Side-chain swaps in a minibinder for a fungal glyoxylase-like protein

The target is a glyoxylase-like domain-containing protein from Didymella fabae: MVLHGQISGIEIPATDVERAAKFYSDTFGWKFQAPANGTIPASKMQTFTAPGDIFPDEGVVSKVEEIPKSGAKFYINVDDLKATIEAVTKNGGKQLSDVISLGPHVPPFQFFHDTEGNTHAICTRPGK

The starting binder has 63 residues: QTLAEIIQEVKDNVLKYEKEIKKQNFKLFGPMKGLKKVLKKEGFKEEDIDKGINEIFELLLSL

This is the structural model for those sequences.
Amino acid sequence: MVLHGQISGIEIPATDVERAAKFYSDTFGWKFQAPANGTIPASKMQTFTAPGDIFPDEGVVSKVEEIPKSGAKFYINVDDLKATIEAVTKNGGKQLSDVISLGPHVPPFQFFHDTEGNTHAICTRPGK
Amino acid sequence: QTLAEIIQEVKDNVLKYEKEIKKQNFKLFGPMKGLKKVLKKEGFKEEDIDKGINEIFELLLSL
Repeated sequence: MVLHGQISGIEIPATDVERAAKFYSDTFGWKFQAPANGTIPASKMQTFTAPGDIFPDEGVVSKVEEIPKSGAKFYINVDDLKATIEAVTKNGGKQLSDVISLGPHVPPFQFFHDTEGNTHAICTRPGK
Repeated sequence: QTLAEIIQEVKDNVLKYEKEIKKQNFKLFGPMKGLKKVLKKEGFKEEDIDKGINEIFELLLSL
């Protein structure tokens, strides 16, 4: 059932869609494919699914000429910040901060850029 | 440890990392959701948790 006001998906801009898809696939295990039943090349757009049931049904990475300066940000749950930030860097992204710990009751987190310059955060799952 | 002590510890650490948090312009909604889950599991009242987290958001908005 679709509700009025429900978020139906997210869109991540990329100047190089295939580069971005590889980064998210290799770093976070997202699954990418070209849009179904059409002629749109994978270099222009790819749809994806991420782990979990709470996110909108799917997302998309789409070709833009330049990355917007600001916009919505999201938090990606990971098991191990150190291993993940190393993978971010190895796969062409960039660490933007050290690990930030606000205390033992707050899951630690860290800021990064993807390969395209979009800024997001990784954080460990709460209550671990 | 009391709820007030936990909330103050978080606020102190926000200030410790102020430059990094401000530079990336995050208000830390994700980590605060995590904090709420942990504090509910520890048995604190949801109303009190919400008041404490709102103090943290007010600090973050003031940066």

The site spans several target strands, carrying Y75, F109 and F111, and a loop running from L96 to P107. The binder's first helix lies along that loop, its own loop sets F26 against the strands, and its second helix reaches target Y75 and H105. Every residue numbered above 63 below is the target's.

All structures here are modelled, and the outcomes are predictions drawn from them, not measurements. Each variant is built on the best design so far, called the reference, and compared with it.

Problem: Is V14I+P31I+V38T expected to strengthen, weaken or preserve binding?

Solution: Strengthen it, by this estimate, and the variant becomes the reference. I31 keeps proline's contacts with target Y75 and F109 and adds C123. I14 and T38 meet L102 and H105 as their predecessors do, while V10 loses V106. The gain cannot be assigned to any one swap.

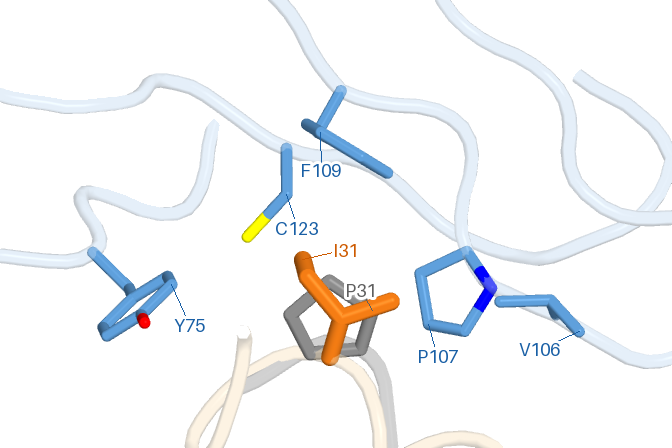
P31I beside target Y75, F109 and C123, with the old side chain gray, the new one orange and the target's residues blue. In every panel, a dashed line is a polar contact in that particular model; a bond that most other predictions lack is treated as absent in the text.

Problem: Is I6Q+Q24L+I31Y harmful or helpful?

Solution: Very harmful, the prediction suggests. The binder can no longer be placed reliably. In the reference, I6 rests on target H105, Q24 on L96 and F111, and I31 on Y75, F109 and C123. Tyrosine may be too bulky at 31, though the other swaps could share the blame.

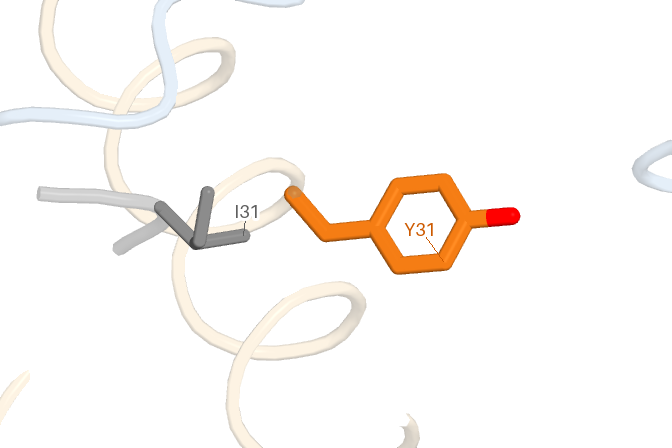
I31Y, with the old binder laid onto the new pose.

Problem: Is N13H+F26I+G30L+E42N predicted to bind more strongly than the reference?

Solution: No, far more weakly, and its modelled position is uncertain. The swaps replace two hydrogen-bonding residues: N13, which pairs with the backbone of target L102, and E42, which pairs with H105. They also remove the F26 ring from among K73, Y75 and F111, a space isoleucine probably fills poorly.

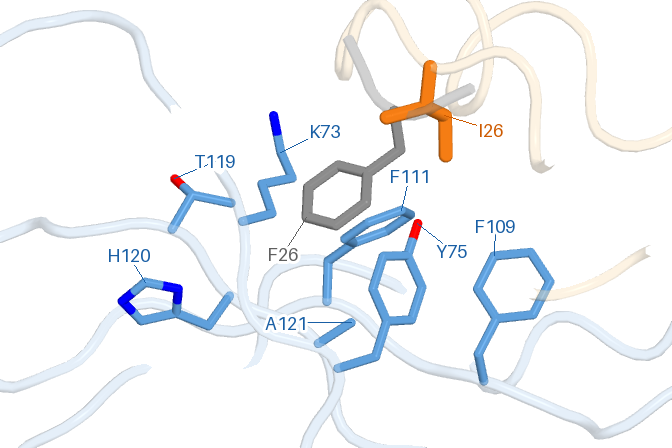
F26I among target K73, Y75, F111, H120 and A121.

Problem: What is the best estimate for N13G+L28N+I31L+T38V: stronger, weaker or preserved binding?

Solution: Much weaker, by this estimate, with no dependable pose. Glycine has no side chain to take over N13's hold on target L102, and asparagine puts a polar amide where L28 lies against F109. Either could plausibly hurt.

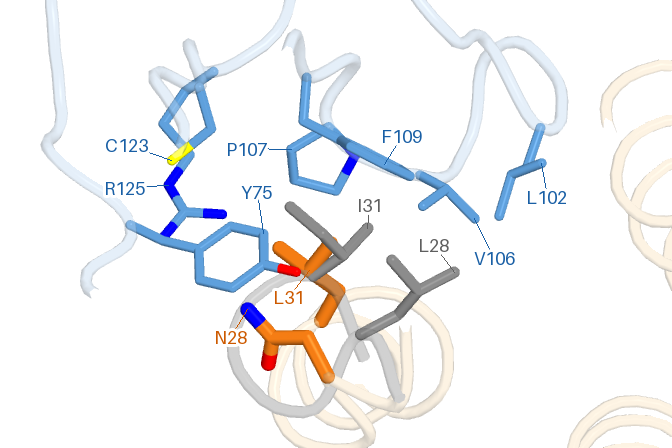
I31L and L28N near target Y75, L102, F109 and C123.

Problem: Does Y17N+E20Q+I31L hurt or help?

Solution: It apparently hurts predicted binding. The model finds no convincing arrangement, so only the old contacts offer clues. Y17 covers target I100, whereas E20 only grazes the surface. Losing that aromatic cover is a reasonable suspect, although I31L also alters a contact residue.

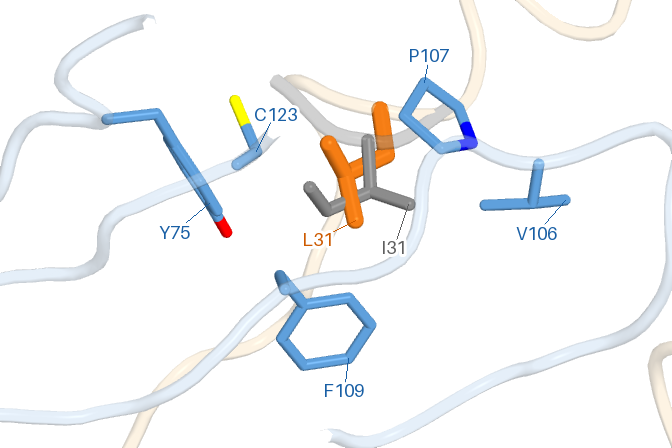
I31L beside target Y75, F109 and C123.

Problem: Is Q24W a stronger binder than the reference?

Solution: Yes, it is predicted to be stronger, and it becomes the reference. At the end of the first helix, tryptophan keeps glutamine's contacts with target L96 and F111 and extends to H113 and T119. This lone swap earns the credit, probably because a broad aromatic face suits leucine and phenylalanine better than an amide does.

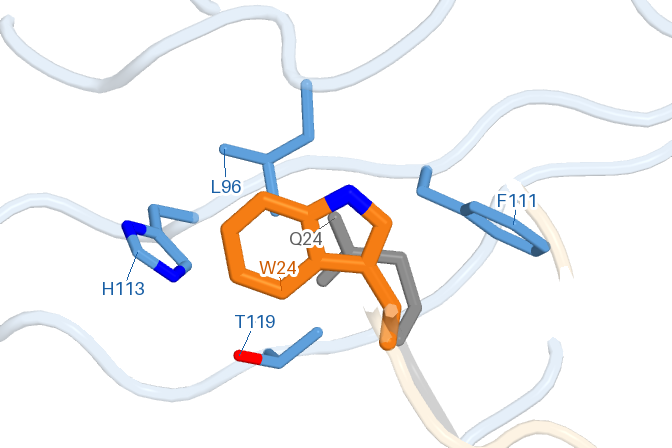
Q24W against target L96, F111, H113 and T119.

Problem: Would Y17Q+W24V+F29L+I31Y strengthen, weaken or preserve binding?

Solution: Weaken it greatly, by this estimate, leaving the binder's placement in doubt. Three aromatic residues go at once: Y17 from target I100, W24 from the F111 patch, and F29, whose backbone hydrogen-bonds to Y75. Tyrosine again appears at 31, but its own effect remains unknown.

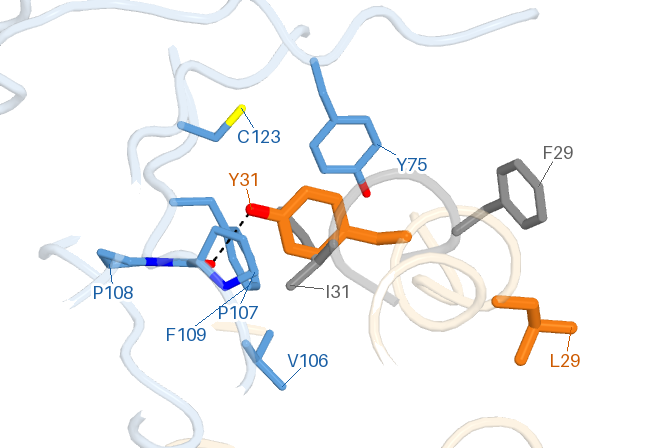
I31Y and F29L near target Y75, P107, F109 and C123.

Problem: Is L15R+L35F+K36R+N54D harmful or helpful?

Solution: Slightly helpful, according to the model, so all four swaps enter the reference. Only position 35 touches the target consistently, and both leucine and phenylalanine meet H105 and V106. The ring may fit more snugly against the histidine, though the other swaps could act through helix stability or surface charge.

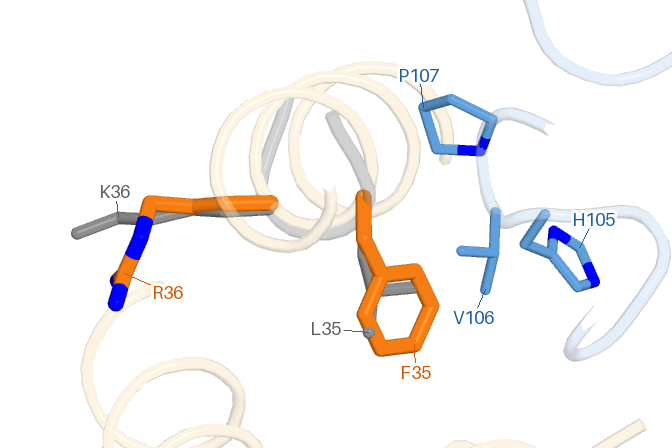
L35F and K36R, shown with target H105, V106 and P107.

Problem: Does Q1M+W24F+K33R+F35L bind more strongly than the reference?

Solution: No, it is computed to be weaker. F24 falls short of target H113, while L35 retains H105 and V106. Elsewhere, V10 loses L102, L28 loses F111, and binder K41 approaches target K128, bringing two positive charges together. Several small costs may be adding up.

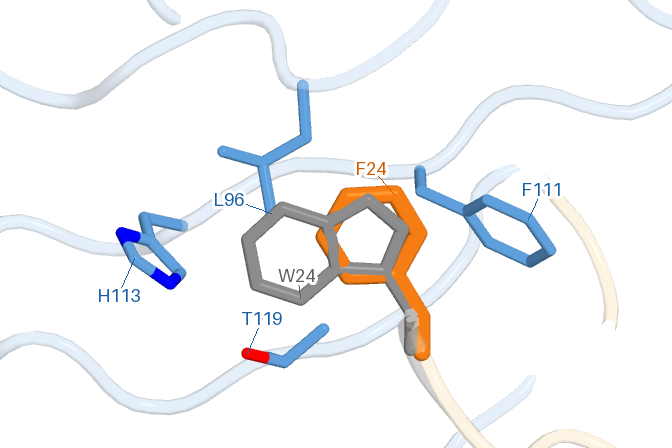
W24F beside target L96, F111, H113 and T119.

Problem: Should we expect W24F+K27L+L61D to strengthen, weaken or preserve binding?

Solution: Roughly preserve it, by this estimate, and the reference stays. F24 still covers target L96, F111 and T119, position 27 only brushes Y75 either way, and position 61 has no lasting target contact. The design seems to tolerate position 24 losing H113, F26 losing A121 and L28 losing F111.

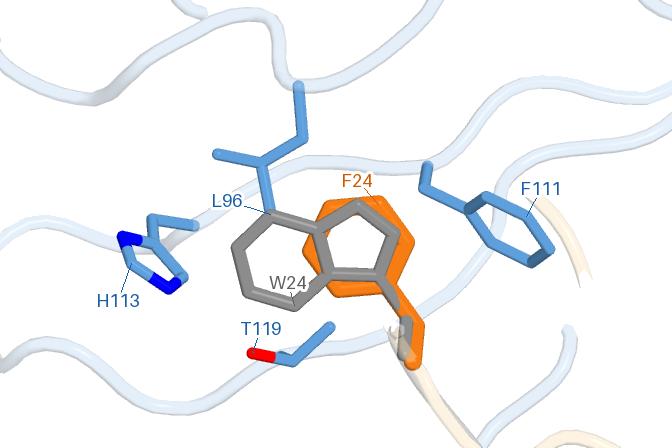
W24F with target L96, F111, H113 and T119.

Problem: Is W24F alone harmful or helpful?

Solution: Neither, apparently: predicted binding is about the same, and tryptophan is kept. The smaller ring gives up target H113, and L28 again parts from F111. This suggests that aromatic cover over L96 and F111 matters more than reaching H113, and that W24F alone does not explain the drop with Q1M+W24F+K33R+F35L.

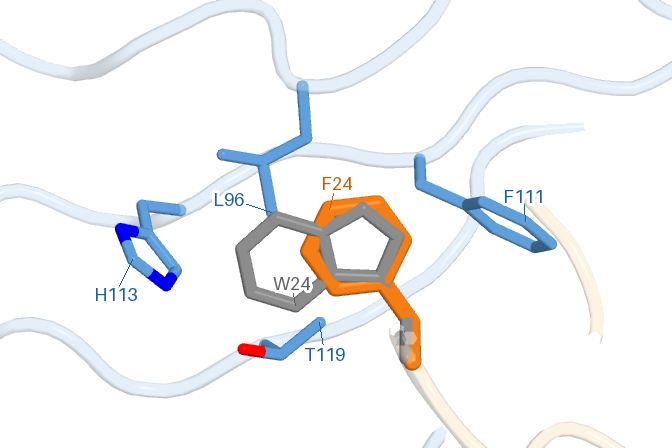
W24F facing target L96, F111, H113 and T119.

Problem: Is V10T+I14V+I31P a stronger binder than the reference?

Solution: No, it is about equivalent in the model and is not adopted. T10 and V14 still touch target L102, and proline now reaches C123 as well as Y75 and F109. M32 gains V106 and L39 gains H105, perhaps offsetting W24's loss of T119 and L28's of F111. Neither I14 nor I31 looks essential in this setting.

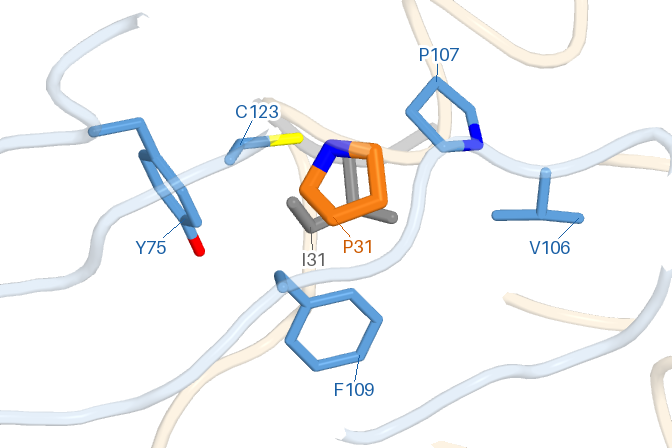
I31P beside target Y75, F109 and C123.

Problem: Is Q1S likely to strengthen, weaken or preserve binding?

Solution: Weaken it, by this estimate. The binder's first residue loses a glancing touch with target H105, and the backbone hydrogen bond from F29 to Y75 disappears. That bond may matter, but the contacts do not explain how a terminal swap disturbs it.

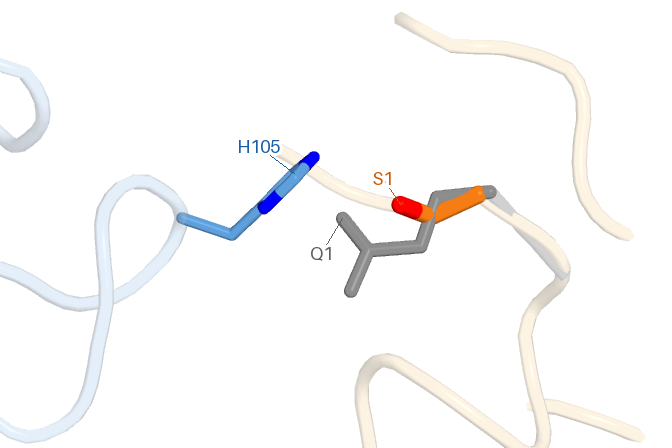
Q1S, shown with target H105.

Problem: Does M32R hurt or help?

Solution: It hurts badly, the prediction suggests. Methionine sits lightly against target L102 and V106, while arginine finds no stable partner. The interface rearranges: F26 leaves K73 and Y75 for L102 and F109, V10 loses L102, and the W24 backbone gains a hydrogen bond to K73. A charge beside this nonpolar patch may upset how the binder sits.

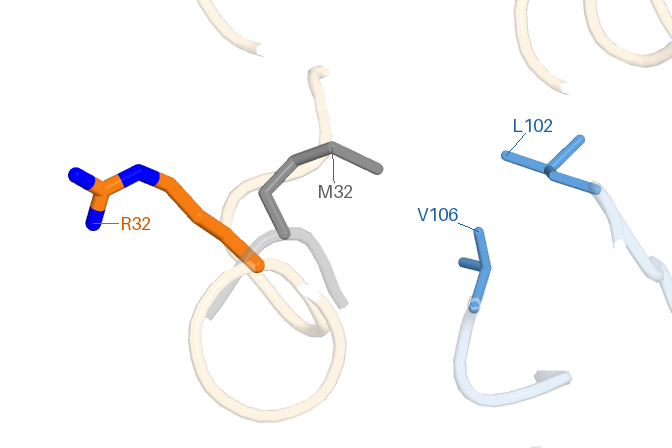
M32R, shown with target L102 and V106.

Problem: Is N25Q+L28F+I31M predicted to bind more strongly than the reference?

Solution: No, far more weakly, and no trustworthy pose emerges. In the reference, N25 only skims target K73, but L28 hydrogen-bonds through its backbone to Y75 and shares F109 with I31. The replacements at 28 and 31 remain hydrophobic, so shape may be the trouble.

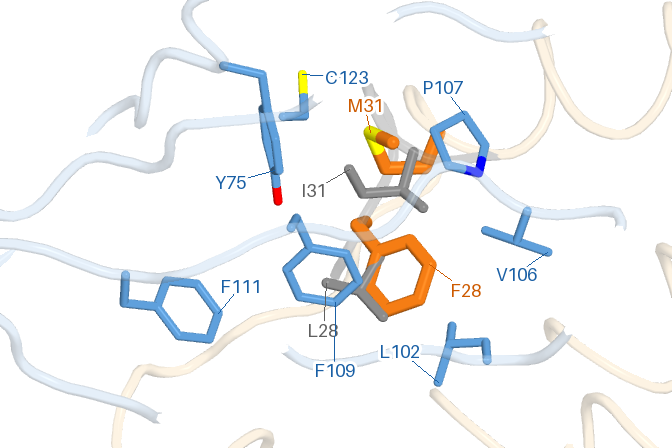
I31M and L28F near target Y75, F109, F111 and C123.

Problem: What is the best estimate for W24L+N25P+F26P+L28K: stronger, weaker or preserved binding?

Solution: Far weaker, by this estimate, with no clear docking position. W24, F26 and L28 all converge on target F111 in the reference. The variant removes both rings and adds a charge there, while consecutive prolines probably reshape the binder's loop.

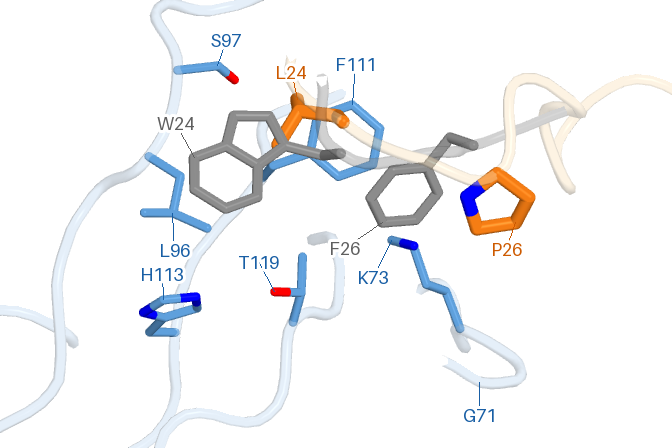
F26P and W24L near target K73, L96, F111 and T119.

Problem: Is W24F+I31L+M32F+G34T harmful or helpful?

Solution: Harmful, apparently, as predicted binding falls. New contacts do form: L31 adds target V106 and P107, T34 meets P107 and P126, and L39 and E42 press against H105. However, F32 has no steady partner, F24 misses H113, L28 loses F111, and F29's backbone bond to Y75 is lost. Extra packing may not compensate for that bond.

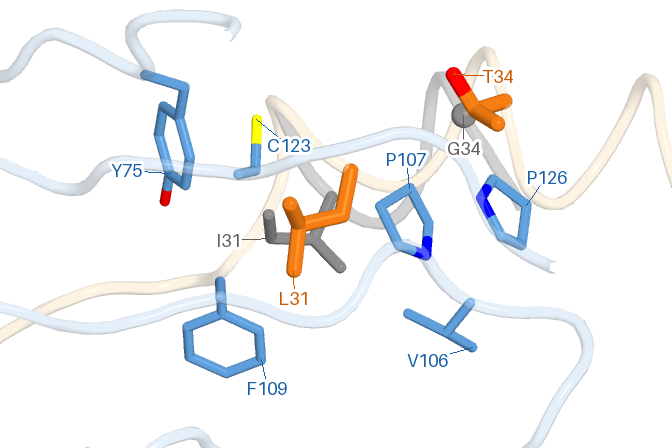
I31L and G34T beside target Y75, V106, P107 and P126.

The best design overall carries V14I+L15R+Q24W+P31I+L35F+K36R+V38T+N54D. It is predicted to bind far better than the start, with moderate confidence in its interface.

Its sequence is: QTLAEIIQEVKDNIRKYEKEIKKWNFKLFGIMKGFRKTLKKEGFKEEDIDKGIDEIFELLLSL

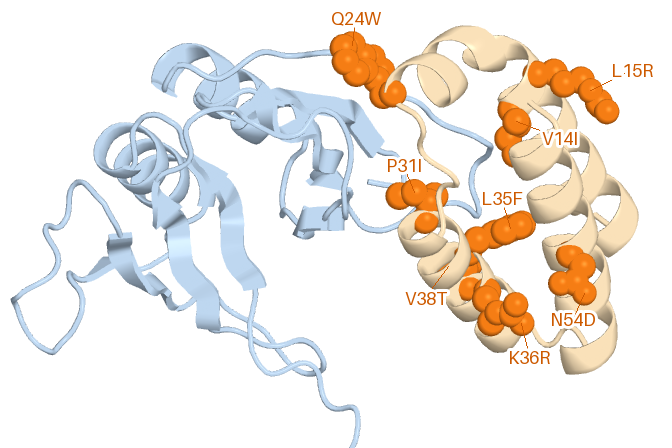
The final complex, with the target pale blue, the binder pale orange and side chains that differ from the start as orange spheres.

The predictions favor a binder that covers the target's strands with well-fitted nonpolar side chains. The clearest gain comes from an aromatic ring at binder position 24, over target L96 and F111, where tryptophan and phenylalanine serve about equally. F26, L28 and a compact isoleucine or proline at 31 complete that surface, although the evidence for them comes from combined swaps. The backbones of 28 and 29 hydrogen-bond to target Y75.

Along the target's loop, the favored design places Y17 on I100 and small branched side chains at 10 and 14 on L102, with N13 bonding to the L102 backbone. I6, F35 and T38 surround target H105, and E42 hydrogen-bonds to it. The predictions disfavor arginine at 32 and, for less clear reasons, serine at 1. They also go against combinations that remove the rings at 17 or 26, replace N13 or L28, or put tyrosine at 31.